A tyrosine on a helix of the target, a PqqD family protein from the Terrabacteria group, stood out beside a hydrophobic groove and an exposed sheet. An 86-residue minibinder was modelled across this site. All complexes here were computed, and every binding outcome is a prediction rather than a measurement.

Target sequence: MKLKSSFVTHNTDAEHVMISVDSQAFSGLVRSNSTAAYIVEMLKAGATESQLVGACLERYEVDELEAQAGVAYVLEMLRAIDALDE

Starting binder: MSEEEYKRISGIFGVPVLKKGDIEIAKAMTKEEYYEFLKEDYKRADRVLKKYDSKGLKDYKEYVKEAIEILEKLSWEEAKEWIKNQ

Backbone model:
Amino acid sequence: MKLKSSFVTHNTDAEHVMISVDSQAFSGLVRSNSTAAYIVEMLKAGATESQLVGACLERYEVDELEAQAGVAYVLEMLRAIDALDE
Amino acid sequence: MSEEEYKRISGIFGVPVLKKGDIEIAKAMTKEEYYEFLKEDYKRADRVLKKYDSKGLKDYKEYVKEAIEILEKLSWEEAKEWIKNQ
Repeated sequence: MKLKSSFVTHNTDAEHVMISVDSQAFSGLVRSNSTAAYIVEMLKAGATESQLVGACLERYEVDELEAQAGVAYVLEMLRAIDALDE
Repeated sequence: MSEEEYKRISGIFGVPVLKKGDIEIAKAMTKEEYYEFLKEDYKRADRVLKKYDSKGLKDYKEYVKEAIEILEKLSWEEAKEWIKNQ
């Protein structure tokens, strides 16, 4: 799965924001914390759900069930706004 | 996922999608809190639009401006009704 190229991110030390530049996309913005932003950045190059879970386990103090649930939560939110190429 | 698990996961992996008509965010706040939230979101949208051309974000920013004006004119109950109809 991969983030659609029509979605762009704006990441600074202070904020993580994602928007669509496609005129047919949703009218809004996505704020994310640094954890969700890390997942989104991996999706720019493409990743499997297993790869996202494994990366979160290595980077954050979460157990496997938390990482699995958290990755699923982020992916569901991205699917709801049609941000994923699968 | 239980409500408690959902709250924990969304705290660790936060990715709120901000869009017009989101009455659930308003319901969780006082009028004053929501007014400040909208002003912050207007500034955020403005910063991002300086870097990216997005019709969706422009439309959201105009919604936020209108919502701020509604809060300045109407009671909180009337403003919430207006939000629901967006």

That tyrosine, target Tyr73, met binder Tyr6, Ile9 and Val15. The binder's first strand paired with the target's sheet, and its third and fourth helices covered the sheet's face. Each candidate carried substitutions in the binder and was compared with the reference, the best design so far.

## Candidate 1

With isoleucine 9 changed to arginine, valine 17 to leucine and aspartate 41 to leucine, the binder was predicted to bind far less readily. Ile9, in the first helix, had rested against target Glu66, Ala69 and Tyr73, and strand residue Val17 against Ile81; Asp41 had no steady partner. No reliable complex emerged, leaving the responsible substitution unknown.

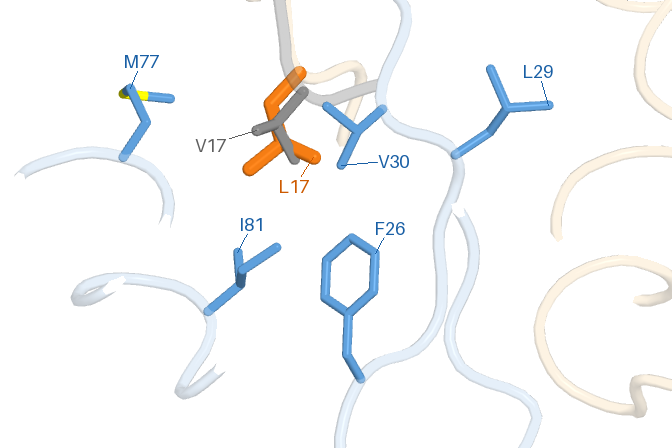
Valine 17 to leucine near target Val30 and Ile81, with the old side chain gray, the new one orange and target residues blue. Here and below, any dashes link polar atoms that lie close in one sampled model; some don't hold up in repeat predictions, and the text doesn't count them.

## Candidate 2

Valine 15 to aspartate and leucine 57 to glutamate: predicted binding deteriorated sharply. Loop residue Val15 had touched target Tyr73, Val74 and Met77, while Leu57, in the fourth helix, had covered Ile19 and Leu29. The binder could not be placed with confidence, plausibly because burying carboxylates against nonpolar surfaces is costly.

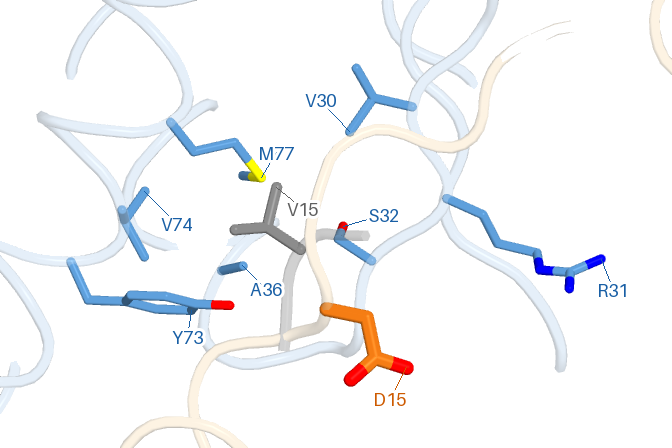
Valine 15 to aspartate near target Tyr73, Val74 and Met77.

## Candidate 3

According to the model, phenylalanine 13 to lysine, leucine 18 to aspartate and glycine 56 to aspartate likely had little effect on binding. The binder sat differently, however. Position 13 left target Thr35, Ile39, Gly70 and Val74 and only grazed target Asp13, position 18 lost its backbone pairing with Leu29, and Asp56 found no partner. These losses did not explain the tie, and the reference stayed.

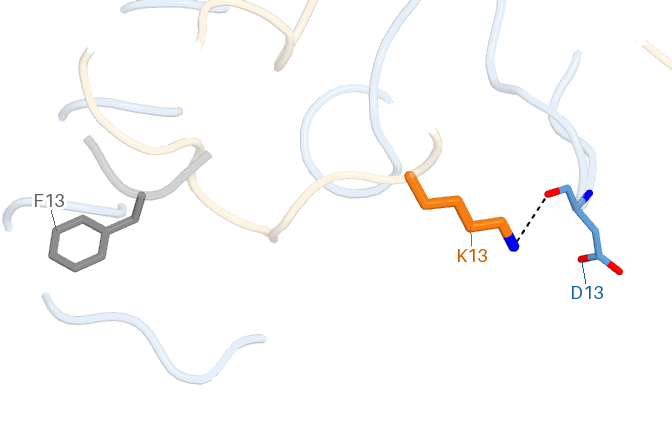
Phenylalanine 13 to lysine near target Asp13, with the old binder laid onto the new pose.

## Candidate 4

It seemed that glycine 56 to lysine left predicted affinity lower. This fourth-helix glycine had just brushed target Phe26, Ser27 and Gly28. A long side chain may have lacked room there, though the complex was too uncertain to tell.

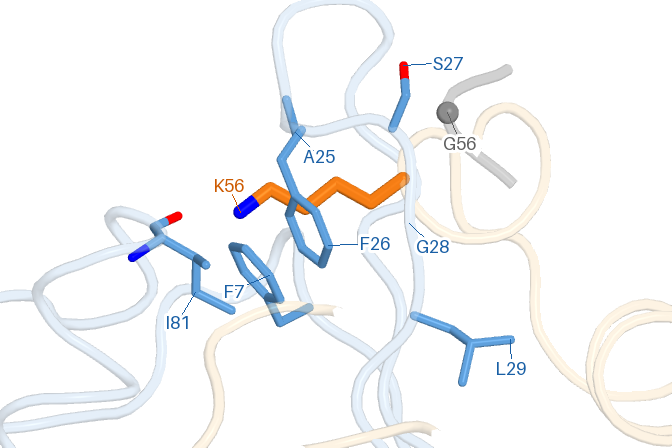
Glycine 56 to lysine, laid onto the earlier pose, near target Phe26, Ser27 and Gly28.

## Candidate 5

Against the reference, a binder with glycine 11 to lysine, isoleucine 12 to arginine and leucine 18 to serine was predicted to bind far better. At the end of the first helix, Ile12 had made backbone hydrogen bonds to target Asn33 and Thr35. Arg12 kept the former, bonded to the Glu61 backbone, lay against Val62 and formed a salt bridge with Glu66.

Lys11 turned a glancing contact with target Asn33 into a backbone hydrogen bond, while Ser18 preserved the pairing with Leu29. Arginine's reach into an acidic patch may have helped, but its share was not isolated. All three substitutions were carried forward.

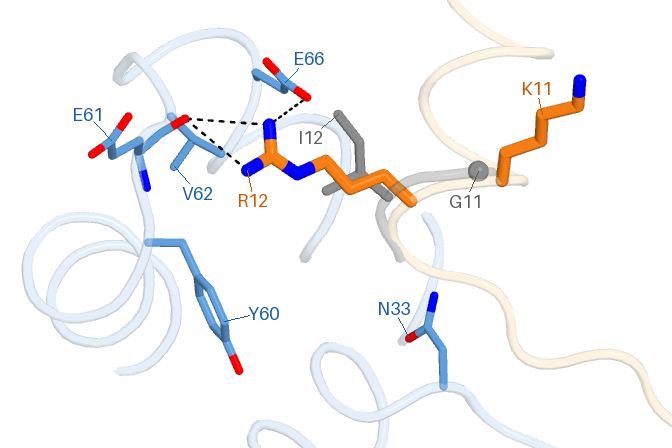
Isoleucine 12 to arginine and glycine 11 to lysine near target Asn33, Glu61 and Glu66.

## Candidate 6

When the binder took on alanine 45 to methionine and leucine 57 to methionine, the computed result was a large loss of binding. Ala45, in the third helix, had skimmed target Leu29, which binder Leu57 also covered. No dependable arrangement was found; two longer side chains may have crowded one spot.

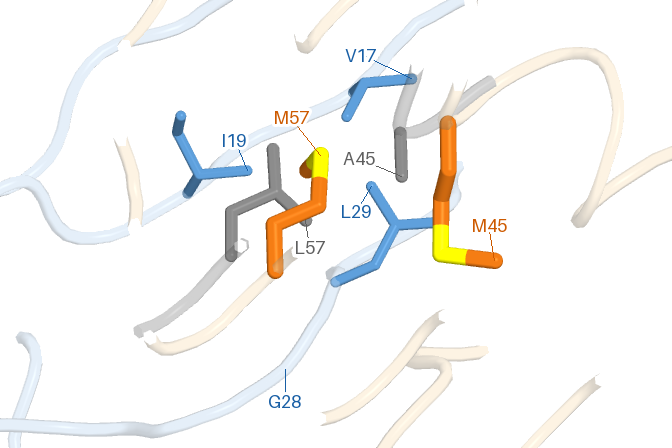
Leucine 57 to methionine and alanine 45 to methionine near target Ile19 and Leu29.

## Candidate 7

With arginine 12 changed to alanine, valine 15 to leucine and phenylalanine 37 to alanine, the binder was expected to bind much less readily. It shifted position, losing Arg12's polar network and Val15's contacts with target Val74 and Met77. Ala37 scarcely reached target Arg31, where the phenylalanine had rested. Any of these losses could have mattered.

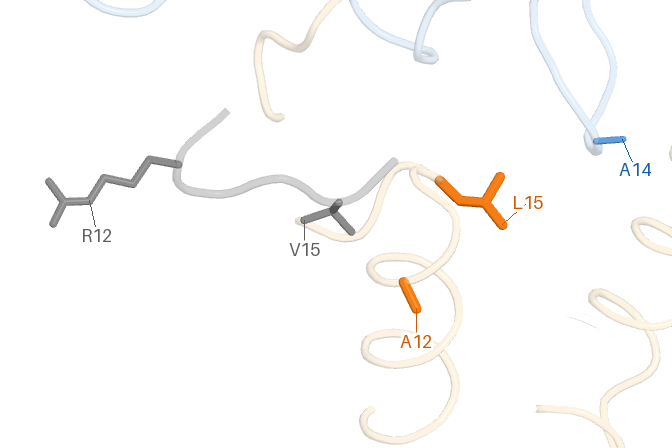
Arginine 12 to alanine and valine 15 to leucine, with target Ala14 and the old binder laid onto the new pose.

## Candidate 8

Lysine 11 to asparagine and aspartate 41 to tyrosine: modelled binding fell steeply. In the reference, Lys11's backbone bonded to target Asn33, and third-helix Asp41 leaned on Leu29. A bulky ring may have fitted poorly over the sheet, but there was no trustworthy complex to confirm it.

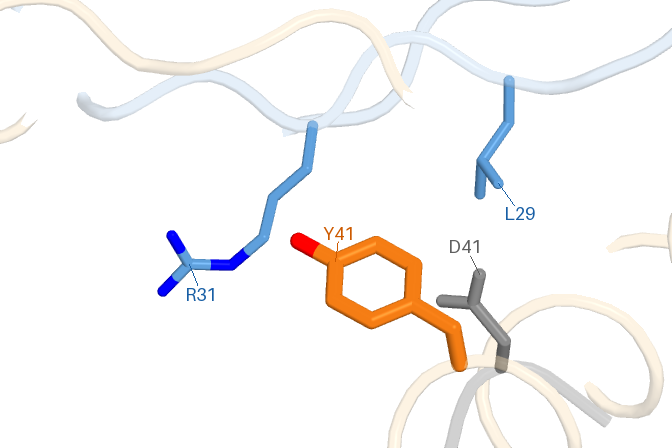
Aspartate 41 to tyrosine near target Leu29 and Arg31.

## Candidate 9

The model suggested that phenylalanine 13 to leucine, arginine 44 to tyrosine and arginine 47 to methionine likely diminished binding greatly. Phe13 had nestled between the target's helices, and both third-helix arginines had formed salt bridges with target Glu15. The new placement was uncertain, perhaps because a hydrophobic anchor shrank as both charges vanished.

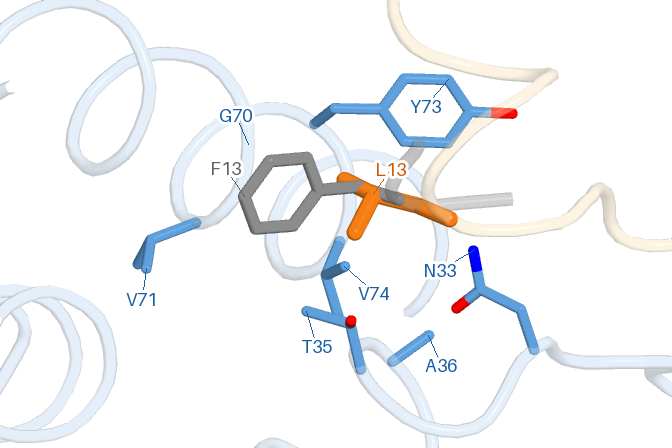
Phenylalanine 13 to leucine near target Thr35, Gly70 and Val74.

## Candidate 10

Alanine 45 to glycine and leucine 57 to tyrosine appeared to leave computed affinity far lower. Both original residues had faced target Leu29, and the variant found no convincing fit. Glycine can loosen a helix, and tyrosine may have been too large to replace leucine.

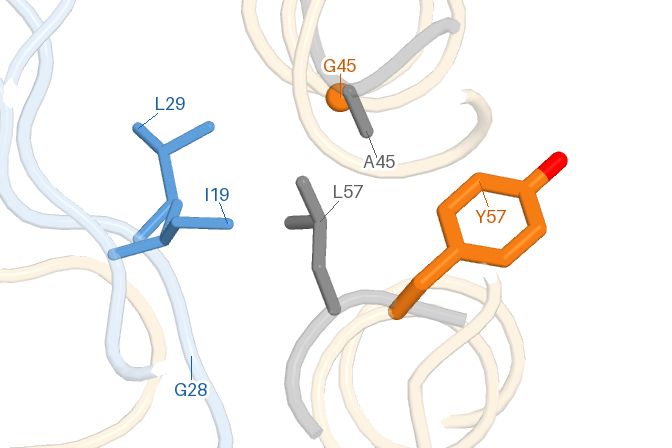
Leucine 57 to tyrosine and alanine 45 to glycine near target Ile19, Gly28 and Leu29.

## Candidate 11

Relative to the reference, the candidate with valine 48 to leucine and lysine 51 to glutamine bound better in the model. In the third helix, Leu48 kept valine's contacts with target His10 and Val17 but lost Ile19, and Gln51 largely withdrew from His10.

Elsewhere, binder Lys19 met target Phe26 and Lys20 paired backbones with Ser27, although Tyr52 lost its bond to the Thr9 backbone. The gain may therefore have come from a resettling that lengthened the strand pairing. Both substitutions were kept.

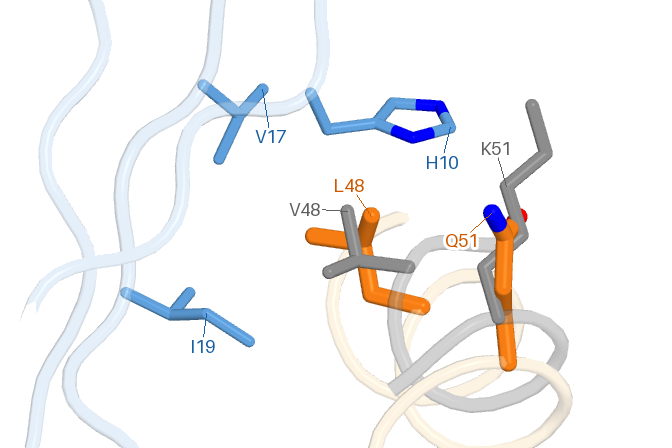
Valine 48 to leucine and lysine 51 to glutamine near target His10, Val17 and Ile19.

## Candidate 12

When the binder took on valine 15 to isoleucine, the result was an improvement in predicted binding. Ile15 retained target Ser32, Val74 and Met77 and added Val30 and Leu78. Its extra carbon probably filled the groove more fully while preserving valine's branching near the backbone.

Binder Arg12 meanwhile exchanged its bonds to target Glu61 and Glu66 for one to Thr35, suggesting that its salt bridge was dispensable. This candidate became the reference.

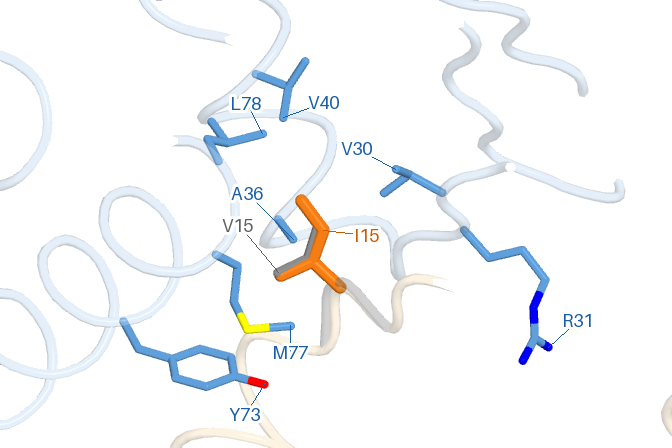
Valine 15 to isoleucine near target Val30, Met77 and Leu78.

## Candidate 13

With proline 16 changed to aspartate, methionine 29 to tyrosine and glutamine 51 to lysine, the binder was predicted to bind much as before. Loop residue Asp16 kept the backbone bond to target Arg31 but lost proline's packing, while binder Asp41 gained a salt bridge to that arginine. Lys51 returned to target His10, and binder position 29 remained off the interface. Nothing was carried forward.

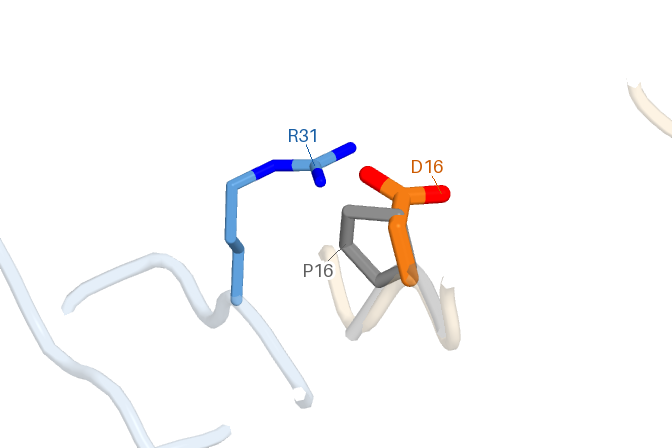
Proline 16 to aspartate beside target Arg31.

## Candidate 14

Proline 16 to aspartate and tyrosine 63 to phenylalanine: computed binding held steady. Again the backbone bond to target Arg31 survived, and new bonds to it from binder Asp41 and Ser18 may have offset the lost packing. Neither ring at position 63, in the fourth helix, steadily touched the target. The reference was unchanged.

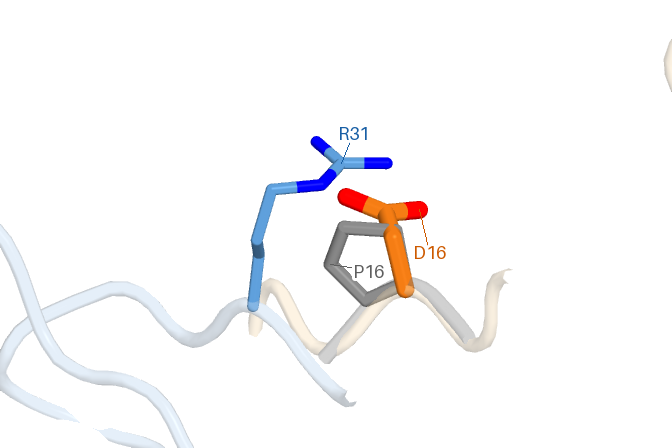
Proline 16 to aspartate, drawn with target Arg31.

## Candidate 15

By the model's account, lysine 19 to methionine and phenylalanine 37 to methionine likely made no real difference to binding. On the strand, Met19 lay against target Phe26 as lysine had, suggesting that either long chain served. Position 37 lost only a faint contact with target Arg31. Neither substitution was kept.

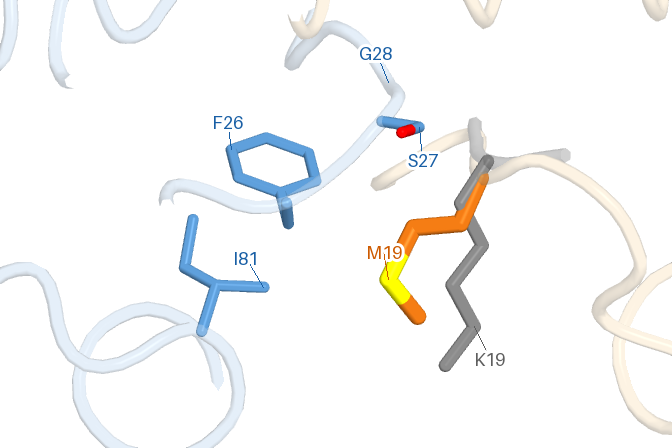
Lysine 19 to methionine near target Phe26 and Ser27.

## Candidate 16

It seemed that glycine 14 to histidine and arginine 47 to lysine left expected affinity lower. His14 kept the loop's hydrogen bonds to target Asn33 and added side-chain contact, but Lys47 lost the salt bridge to Glu15. Lysine's shorter reach may have been responsible, or histidine may have strained a turn suited to glycine.

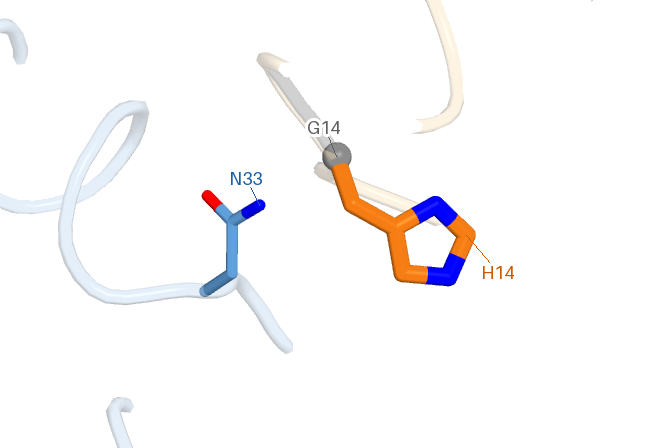
Glycine 14 to histidine beside target Asn33.

## Candidate 17

Compared with the reference, a binder with arginine 44 to histidine and serine 54 to threonine was predicted to bind far worse. His44 still touched target Glu15 and Val17, but the salt bridges to Glu15 from positions 44 and 47 both disappeared. Loop residue Thr54 met target Val21 instead of bonding to the Ser20 backbone. Packing apparently could not replace those polar links.

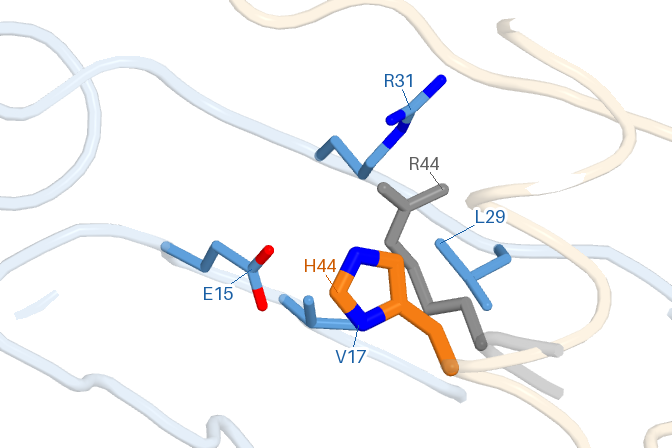
Arginine 44 to histidine near target Glu15, Val17, Leu29 and Arg31.

## What the predictions favored

The best design was candidate 12, with a confidently modelled interface and far better predicted binding than the start. It carried glycine 11 to lysine, isoleucine 12 to arginine, valine 15 to isoleucine, leucine 18 to serine, valine 48 to leucine and lysine 51 to glutamine.

Final binder: MSEEEYKRISKRFGIPVSKKGDIEIAKAMTKEEYYEFLKEDYKRADRLLKQYDSKGLKDYKEYVKEAIEILEKLSWEEAKEWIKNQ

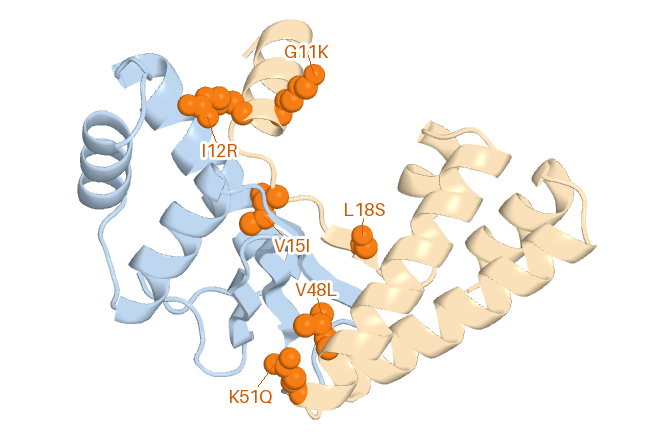
The final complex, with the target pale blue, the binder pale orange and side chains that differ from the start as orange spheres.

Around the target's groove, the predictions favored hydrophobic binder residues: Ile9 against Tyr73, Phe13 between the helices, and above all Ile15, the only gain traced to a single substitution. They also favored backbone bonds to target Asn33, Arg31, Leu29 and Ser27, with arginine at binder position 12. Side chains at binder positions 16, 18 and 19 had more latitude.

Over the sheet, the favored binder held Arg44 and Arg47 against target Glu15, Leu48 on His10 and Val17, Leu57 on Ile19 and Leu29, and Ser54 at the Ser20 backbone. Most substitutions came in groups, so these individual roles remained inferences. Within that limit, the predictions argued against acidic residues at binder positions 15 and 57, added bulk around target Leu29, lysine in place of binder Gly56, and giving up either arginine that reached Glu15.